Minibinder variants against a CoA-binding domain-containing protein

The binder covers a surface of the CoA-binding domain-containing protein where several loops meet two helical stretches. Proline, phenylalanine, leucine and isoleucine side chains offer nonpolar contact there, among arginines and acidic residues.

The target sequence is: MYQNPDDRVMRDLLREAKTIAVFGISDNPSRPSYEVAEYIQSQGYEVVPINPRLDSVLGRKAYPNLLELEGPVDIVDVFRRSEEIPQVVDQVLQMKQKPKAVWIQLGIVNDEQCERLQQAGITAIQDACLKVEHFRLLGQKEA

The starting binder, a helical protein of 88 residues, is: GLSDEELKEKLRKLIKKINDVDDEDEKYFQYGLSFEELILAVGGDKPEEYREELEEFREIMEKYENGDISEEELEKELEELLKKVKSR

The predicted pose of the binder on its target:
């Protein structure tokens, strides 16, 4: 069974990252994929929206897939059901500049695909919400 | 540290937020987001340790959305679920 990295690894990842692609982002503010992306942007990250049906989200140009990105991303945050994760990982592994991590959102588990990412040297996180973990690991010290 | 009344109000707001989500996949993600907010609200700090309770949360929400239980029954079942979380 795949195990997520510990808190130190996740914290360092989030502190070092600058650009986060949000795969499966919505343009509807009432949807969780938008809410999480909005939080990420509010924390100073560059959000790169990935959705083939959208032109832009949160004031950012949207891309139909990861292979059409014009620059590197540090984390790919994934809002896709477990059965769709293989196709997302296929794209990640084909990127010319691979991300440091793939973050699969809370409630989504695919041990096999996390192992594929790990074997390729990419940190895999699954079954965790990036917004919640960011707030827990980094946001508690705000003054 | 929420009082019982504060927790009930938080449950009602989260139930309404889930009901207002207009896409089936997004509603699925909303279950996870809302459940983690509840875990943090009752003093938990590692949501991944509550995976069984998250599955139970989803099952309860699905019964409600299918019309199998009323909103009153939903609130009661979620309160019972959160007692399990608080007791850990």
């Amino acid at each position: 069974m795949y195990q997520n990295p510990d808190d130190r690894v996740m914290r360092d990842l989030l502190r070092e990252a600058k650009t986060i692609a949000v795969f499966g982002i919505s343009d509807n503010p009432s949807r969780p994929s938008y809410e999480v992306a909005e939080y990420i942007q509010s924390q100073g990250y560059e959000v790169v929206p990935i959705n083939p049906r959208l032109d832009s989200v949160l004031g950012r140009k949207a891309y139909p897939n990861l292979l059409e990105l014009e620059g590197p991303v540090d984390i790919v945050d994934v809002f896709r059901r477990s059965e769709e994760i293989p196709q997302v990982v296929d794209q990640v592994l084909q990127m010319k500049q691979k991300p440091k991590a793939v973050w699969i959102q809370l409630g989504i588990v695919n041990d096999e695909q996390c192992e594929r990412l790990q074997q390729a040297g990419i940190t895999a996180i699954q079954d965790a919400c990036l917004k919640v973990e960011h707030f827990r690991l980094l946001g508690q010290k705000e003054a | 540290g929420l009082s019982d009344e504060e927790l009930k109000e938080k449950l009602r707001k989260l139930i309404k937020k889930i009901n207002d989500v207009d896409d089936e996949d997004e509603k699925y993600f909303q279950y996870g987001l809302s459940f983690e907010e509840l875990i943090l609200a009752v003093g938990g700090d590692k949501p991944e340790e509550y995976r069984e309770e998250l599955e139970e949360f989803r099952e309860i929400m699905e019964k409600y959305e299918n019309g199998d239980i009323s909103e009153e029954e939903l609130e009661k079942e979620l309160e019972e679920l959160l007692k399990k979380v608080k007791s850990r």

All structures here are computed, and every statement about binding rests on a prediction of the interface, not on a measurement. Each design adds mutations to the parent sequence, meaning the best binder up to that point, and is compared with it. Mutations are always in the binder, and target residues are identified as such.

The first design is N19I/E26D/Q30A. In the binder's second helix, E26 lies against target R31 and P32 and hydrogen bonds to the backbone and side chain of target S33, while Q30 touches target P32. N19 has no steady contact. Grafting these mutations onto the parent sequence loosens its predicted grip. No reliable bound arrangement emerges, so any explanation is an inference: aspartate keeps the charge but may be too short to reach the serine.

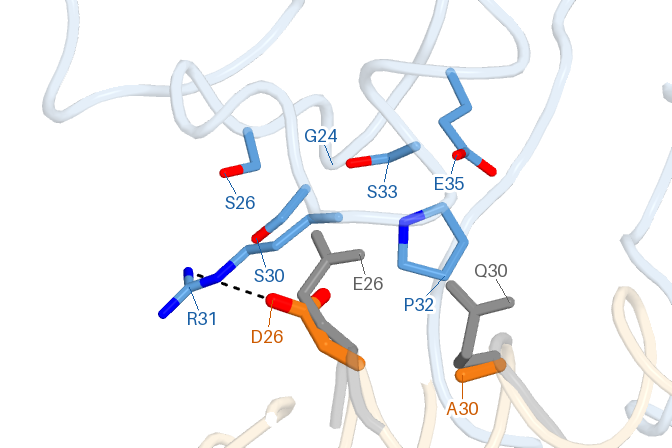
E26D and Q30A near target R31, P32 and S33, with old side chains in gray, new ones in orange and target residues in blue. Only one of the repeated predictions is pictured each time, with dashes for its possible hydrogen bonds; the discussion ignores those that don't recur across predictions.

E26K/Y28A/R51N alters the same glutamate and two other contacts. Y28 rests on target R81 and I108 and hydrogen bonds to the backbone of target G107, and R51, in the third helix, forms a salt bridge with target D127. Predicted binding drops, and the binder's placement is uncertain. A lysine beside target R31 may be repelled, although losing the tyrosine ring or the salt bridge could also matter.

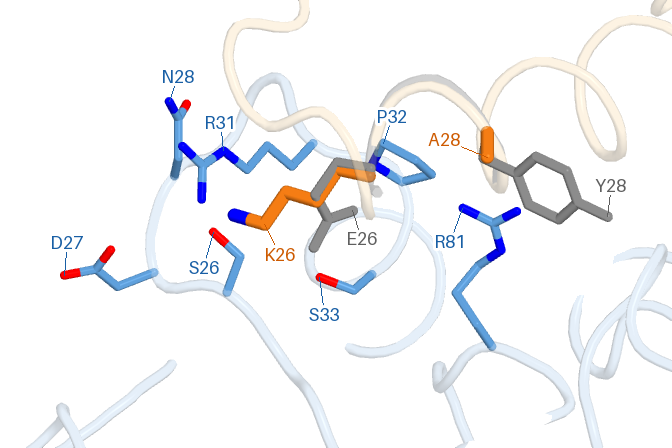
E26K and Y28A, overlaid on the parent's pose, near target R31, S33 and R81.

Y28T/Q30V/L40A changes three residues of the second helix: the tyrosine against target R81 and I108, the glutamine on target P32, and a leucine that grazes target V132. With these mutations introduced, modelled affinity falls. The new contacts cannot be assigned, but all three side chains are smaller, and the beta-branched threonine and valine may also weaken the helix.

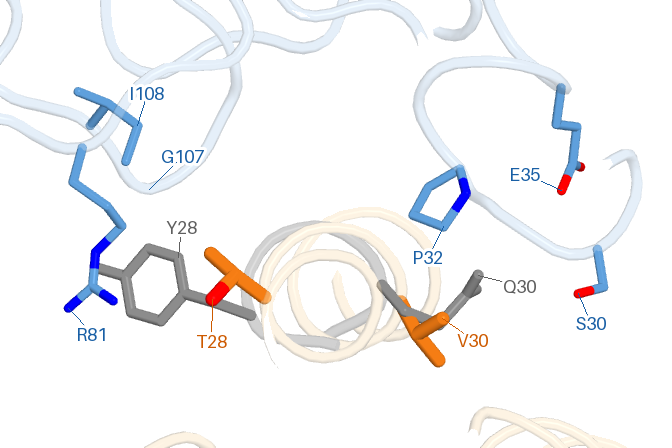
Y28T and Q30V, overlaid on the parent's pose, near target P32, R81 and I108.

In D23E/F29L/D45G, the replaced phenylalanine reaches from the second helix to target P32, F79, R80 and I108. Of the two loop aspartates, D23 touches target R31 and D45 hydrogen bonds through its backbone to target R136. This binder is predicted to underperform the parent sequence. Its pose is unresolved, though leucine plausibly covers less of the nonpolar patch than a flat ring does.

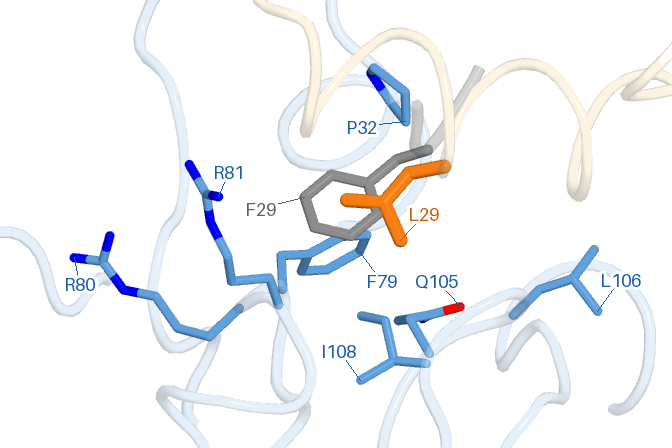
F29L among target P32, F79, R80 and I108.

D22L/E26F/F29I replaces loop residue D22, which hydrogen bonds to target N28 and pairs with target R31, along with E26 at target S33 and F29 on the nonpolar patch. Placed in the parent sequence, these mutations shift computed binding unfavorably, leaving no dependable pose. Leucine and phenylalanine cannot reproduce the carboxylates' hydrogen bonds, which may account for part of the loss.

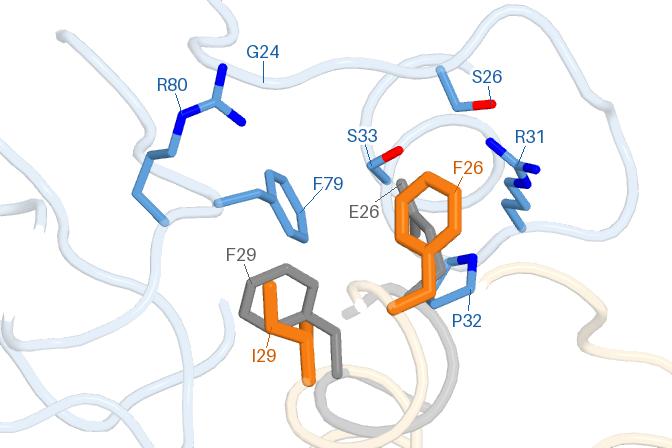
F29I and E26F, overlaid on the parent's pose, near target P32, S33 and F79.

N19V/E36N/G44I involves one interface residue: E36, in the second helix, lies against target L106 and V132, close to the like charge of target E133. N19 in the first helix and G44 in a loop have no steady partners. The predicted outcome for engagement of the target is a large improvement, and this design becomes the parent sequence.

N36 still touches target L106, while V19 and I44 make no lasting contact. Elsewhere, binder Y28 loses its hydrogen bond to target G107, and binder E37 is no longer close to target E35. Relief of repulsion between acidic side chains is a reasonable explanation, since asparagine stays polar without carrying a charge. The other two mutations could act through the binder's own fold, however, so E36N cannot take sole credit.

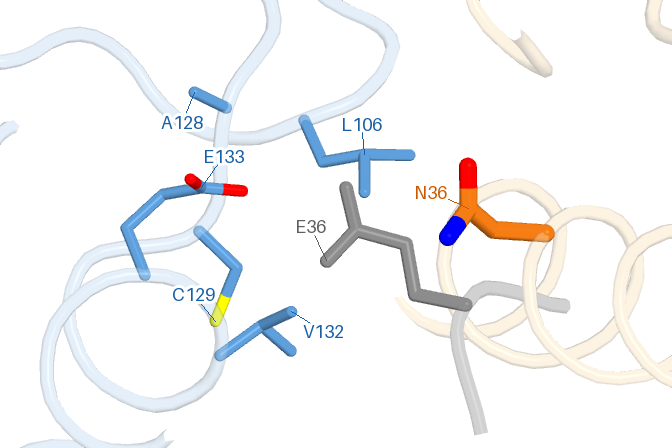
E36N beside target L106, V132 and E133.

D25E/E26D/F29M works on the start of the second helix. D25 forms a salt bridge with target R81 while sitting near the acidic target E84, E26 bonds to target S33, and F29 covers the nonpolar patch. Grafting in these mutations greatly loosens the predicted grip, and no pose can be trusted. Every charge is preserved, which suggests that side-chain length and shape matter here.

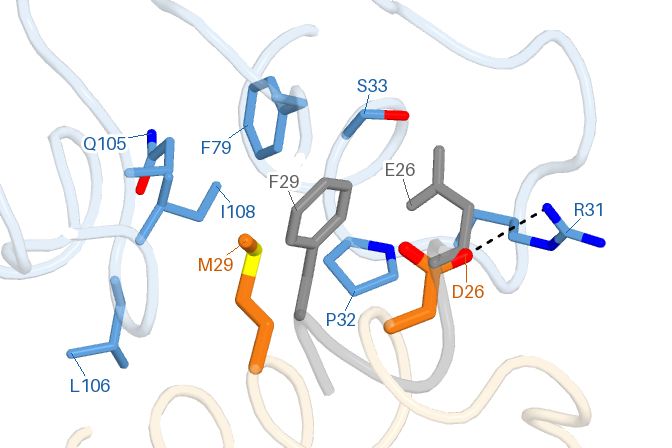
F29M and E26D near target P32, S33, F79 and I108.

D23Y/D25Q/E26Y exchanges three acidic residues: D23 against target R31, D25 paired with target R81, and E26 against target R31, P32 and S33. Computed binding drops steeply. The model settles on no clear arrangement, perhaps because so much negative charge is withdrawn from around two arginines, or because tyrosine is too bulky for the glutamate's place.

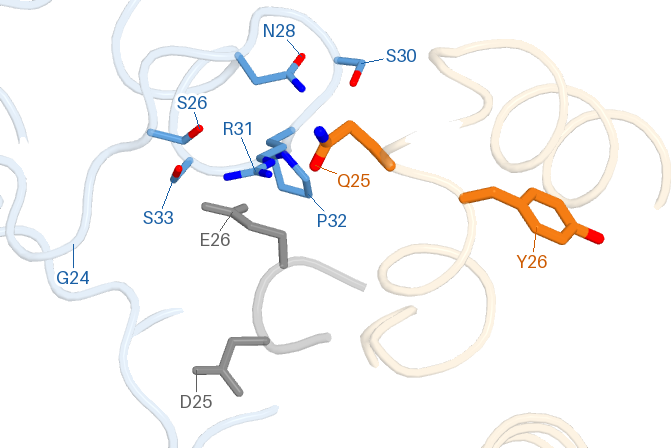
E26Y and D25Q, overlaid on the parent's pose, with target R31, P32 and S33.

E26L/Q30F/E48S replaces the hydrogen bond partner of target S33, the glutamine on target P32, and a third-helix glutamate that only brushes target D127. With these changes, expected affinity falls a long way, and the new contacts are undetermined. Any extra nonpolar contact with the proline apparently fails to compensate for the polar groups removed.

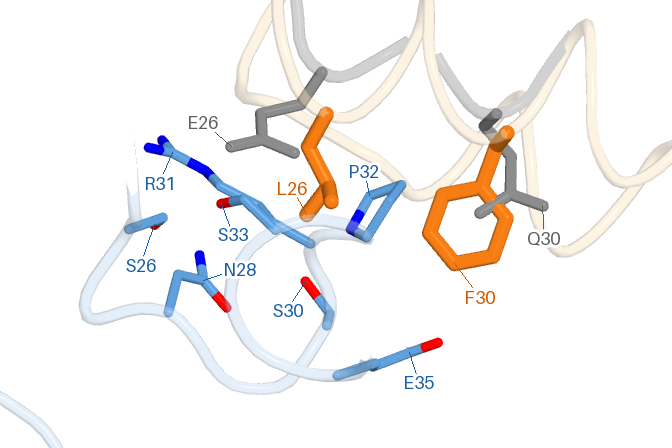
E26L and Q30F, overlaid on the parent's pose, near target P32, S33 and E35.

In V21E/E26L/R51K, the original loop valine touches target P32, E26 bonds to target S33, and R51 lies against target D127 in a salt bridge. The binder bearing these mutations is predicted to fall far short of the parent sequence and cannot be placed reliably. One reading is that the chemistry around the proline is now reversed, with a charge at a nonpolar contact and a hydrocarbon at a polar one.

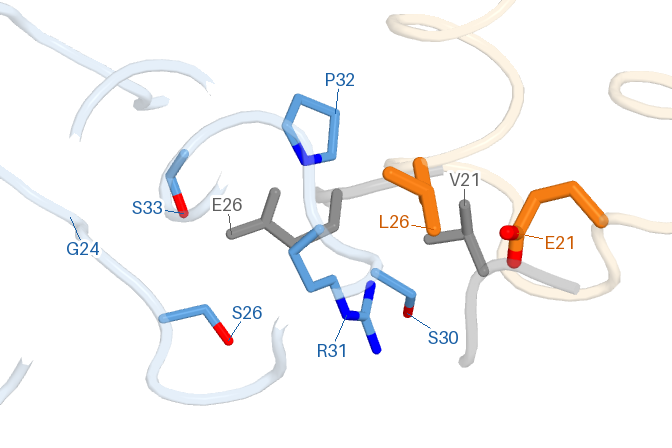
E26L and V21E around target R31, P32 and S33.

E24D/F29D/Q30P stays within the second helix. E24 has no steady partner, whereas F29 and Q30 both meet target P32, with the ring extending to target F79 and I108. The mutations shift modelled binding very unfavorably, and no credible pose remains. Aspartate would be costly to bury on that patch, and proline probably disrupts the helix.

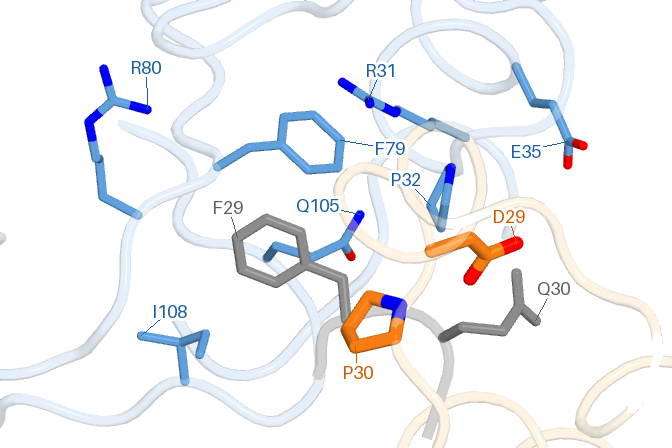
F29D and Q30P, overlaid on the parent's pose, near target P32, F79 and I108.

D25L/F29Y/R51H changes the residues that pair with target R81 and D127, and adds a hydroxyl to the ring beside target F79. The computed result is a large loss of engagement, with the binder's position left in doubt. The hydroxyl may be poorly accommodated, but its effect cannot be separated from that of replacing two salt bridge partners.

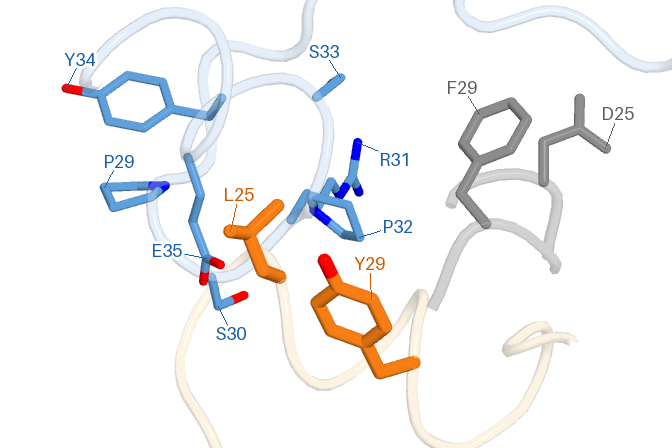
F29Y and D25L, overlaid on the parent's pose, with target R31, P32 and Y34.

K17H/D23I/R51P affects three separate places: K17 in the first helix pairs with target E35, D23 leans on target R31, and R51 pairs with target D127. Grafted onto the parent sequence, the set leaves a much looser predicted grip and no well-defined complex. Likely causes are the lost charge pairs, since histidine is mostly neutral, and a proline within the third helix.

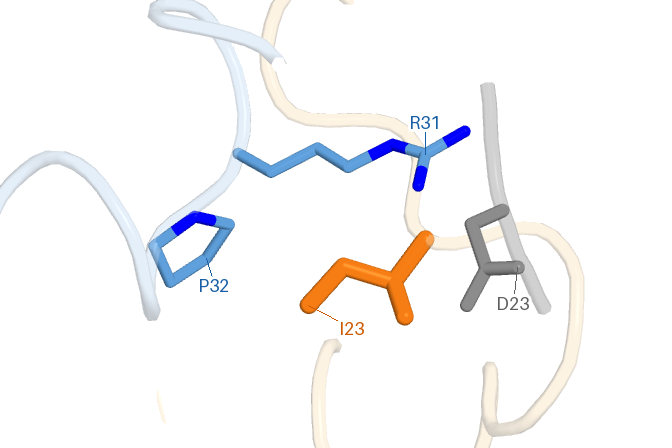
D23I, overlaid on the parent's pose, beside target R31 and P32.

F29W/L33Y/L54V resizes three nonpolar residues. F29 sits among target P32, F79 and I108, binder L33 one turn along touches target P32 and C129, and L54 in the third helix skims target G107. Predicted binding drops sharply. There is no trustworthy pose to inspect, but two enlarged side chains on the same helix face may crowd the proline and hold the binder away.

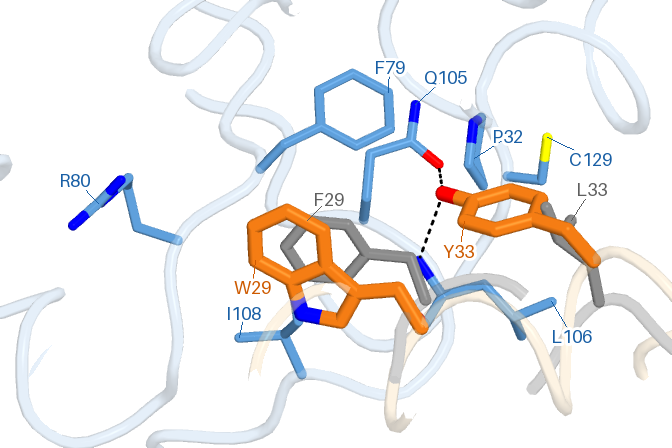
F29W and L33Y near target P32, F79, I108 and C129.

In Q30D/D45S/D68E, only Q30 has a steady contact in the parent sequence, against target P32. The two aspartates lie in loops. With these mutations introduced, modelled affinity falls heavily and the placement becomes uncertain. Suspicion rests on Q30D, which shortens the side chain and may bring a negative charge toward target E35, though effects on the loops remain possible.

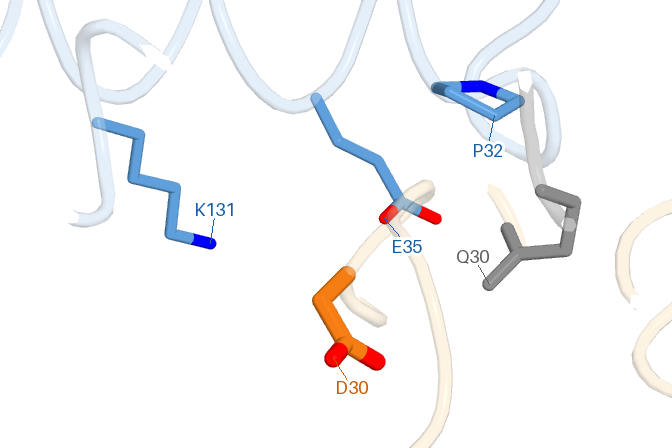
Q30D, overlaid on the parent's pose, near target P32, E35 and K131.

K17I/D25L/E26Q replaces the partners of target E35, R81 and S33, respectively. This binder is predicted to underperform the parent sequence by a wide margin, and its contacts cannot be read. Glutamine keeps the reach of glutamate, so the missing charge at that position may matter, as may the removal of two salt bridges.

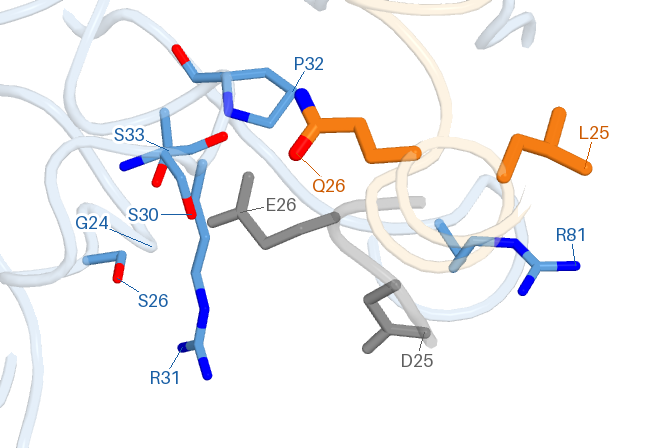
E26Q and D25L, overlaid on the parent's pose, near target R31, S33 and R81.

V21Y/F29L/R51K changes two residues that touch target P32 and the arginine paired with target D127. In the parent sequence, these mutations shift computed binding strongly for the worse, without a convincing pose. As with the earlier F29L design, leucine may underfill the patch. The larger loop residue or lysine's different hydrogen bonding could also contribute.

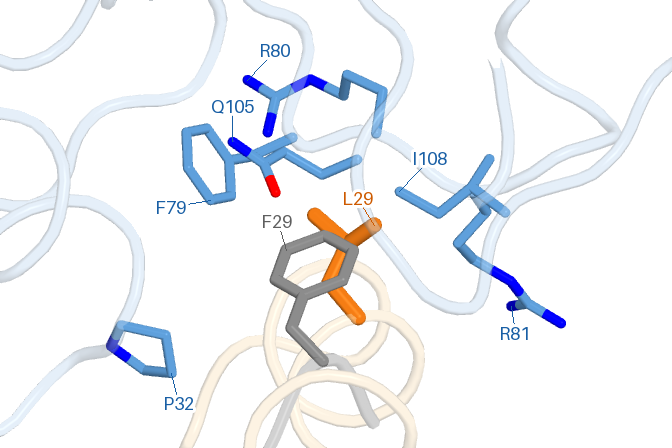
F29L with target P32, F79, R80 and I108.

E26L/Q30M/R51K substitutes the glutamate at target S33, the glutamine at target P32 and the arginine at target D127. The predicted outcome is a large loss, and the bound geometry is unclear. Methionine roughly preserves size and lysine preserves charge, so the missing hydrogen bonds of E26 are the likeliest cause, although no design isolates them.

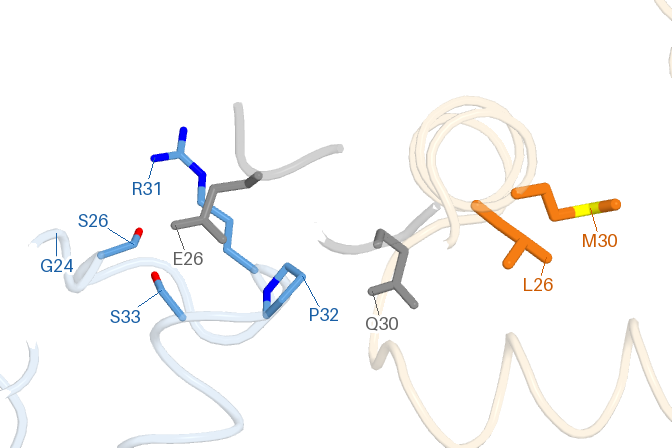
E26L and Q30M, overlaid on the parent's pose, near target R31, P32 and S33.

D25W/D68E/L82I replaces the aspartate that pairs with target R81 and lies near target E84. Neither D68 in its loop nor L82 in the fourth helix has a steady target contact. Grafting these mutations onto the parent sequence improves its predicted grip, and all three are carried forward.

W25 lies against target R80 and R81, while E68 and I82 stay out of the interface. Binder Y28 leaves target R81 and I108 to rest on target G107, and binder F29 gives up target R80. Binder L33 now meets target E35, and binder K17 comes near the like charge of target K131. A broad indole ring suits the flat ends and aliphatic stems of arginines, and this packing, with less repulsion from target E84, plausibly outweighs the lost salt bridge. Glutamine and leucine also remove that repulsion, but they lack a ring and appear only alongside changes to binder E26 or F29. The two distant mutations may contribute as well.

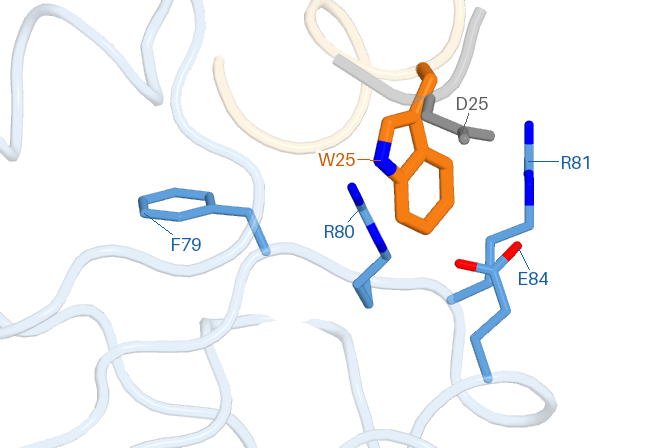
D25W beside target R80, R81 and E84.

The best design overall carries N19V/D25W/E36N/G44I/D68E/L82I. Its interface is modelled with confidence, and it is predicted to bind far better than the starting binder.

Its sequence is: GLSDEELKEKLRKLIKKIVDVDDEWEKYFQYGLSFNELILAVGIDKPEEYREELEEFREIMEKYENGEISEEELEKELEELIKKVKSR

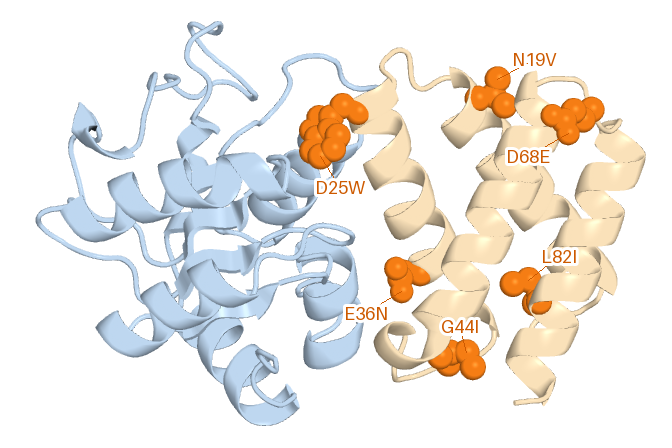
The whole final complex, with the target in pale blue, the binder in pale orange and side chains that differ from the start as orange spheres.

On this target, the predictions favor an interface carried by the binder's second helix, with glutamate at position 26 to hydrogen bond to target S33 and phenylalanine at 29 to fit among target P32, F79 and I108. They also favor keeping glutamine at 30 against target P32 and, from the third helix, arginine at 51 against target D127. Every design that alters one of these four is predicted to bind less well, even with conservative replacements, although each such mutation comes with others. Around them, the best design keeps binder K17 paired with target E35, binder D22 and D23 at target R31, and binder Y28 at target G107.

The predicted gains come with neutral side chains where a binder acid would sit near a target acid: asparagine at 36, near target V132 and E133, and tryptophan at 25, across target R80 and R81. The predictions argue against shortening or neutralizing binder residue 26, resizing or adding polarity to residue 29, placing proline in the contacting helices, and removing several charge pairs at once.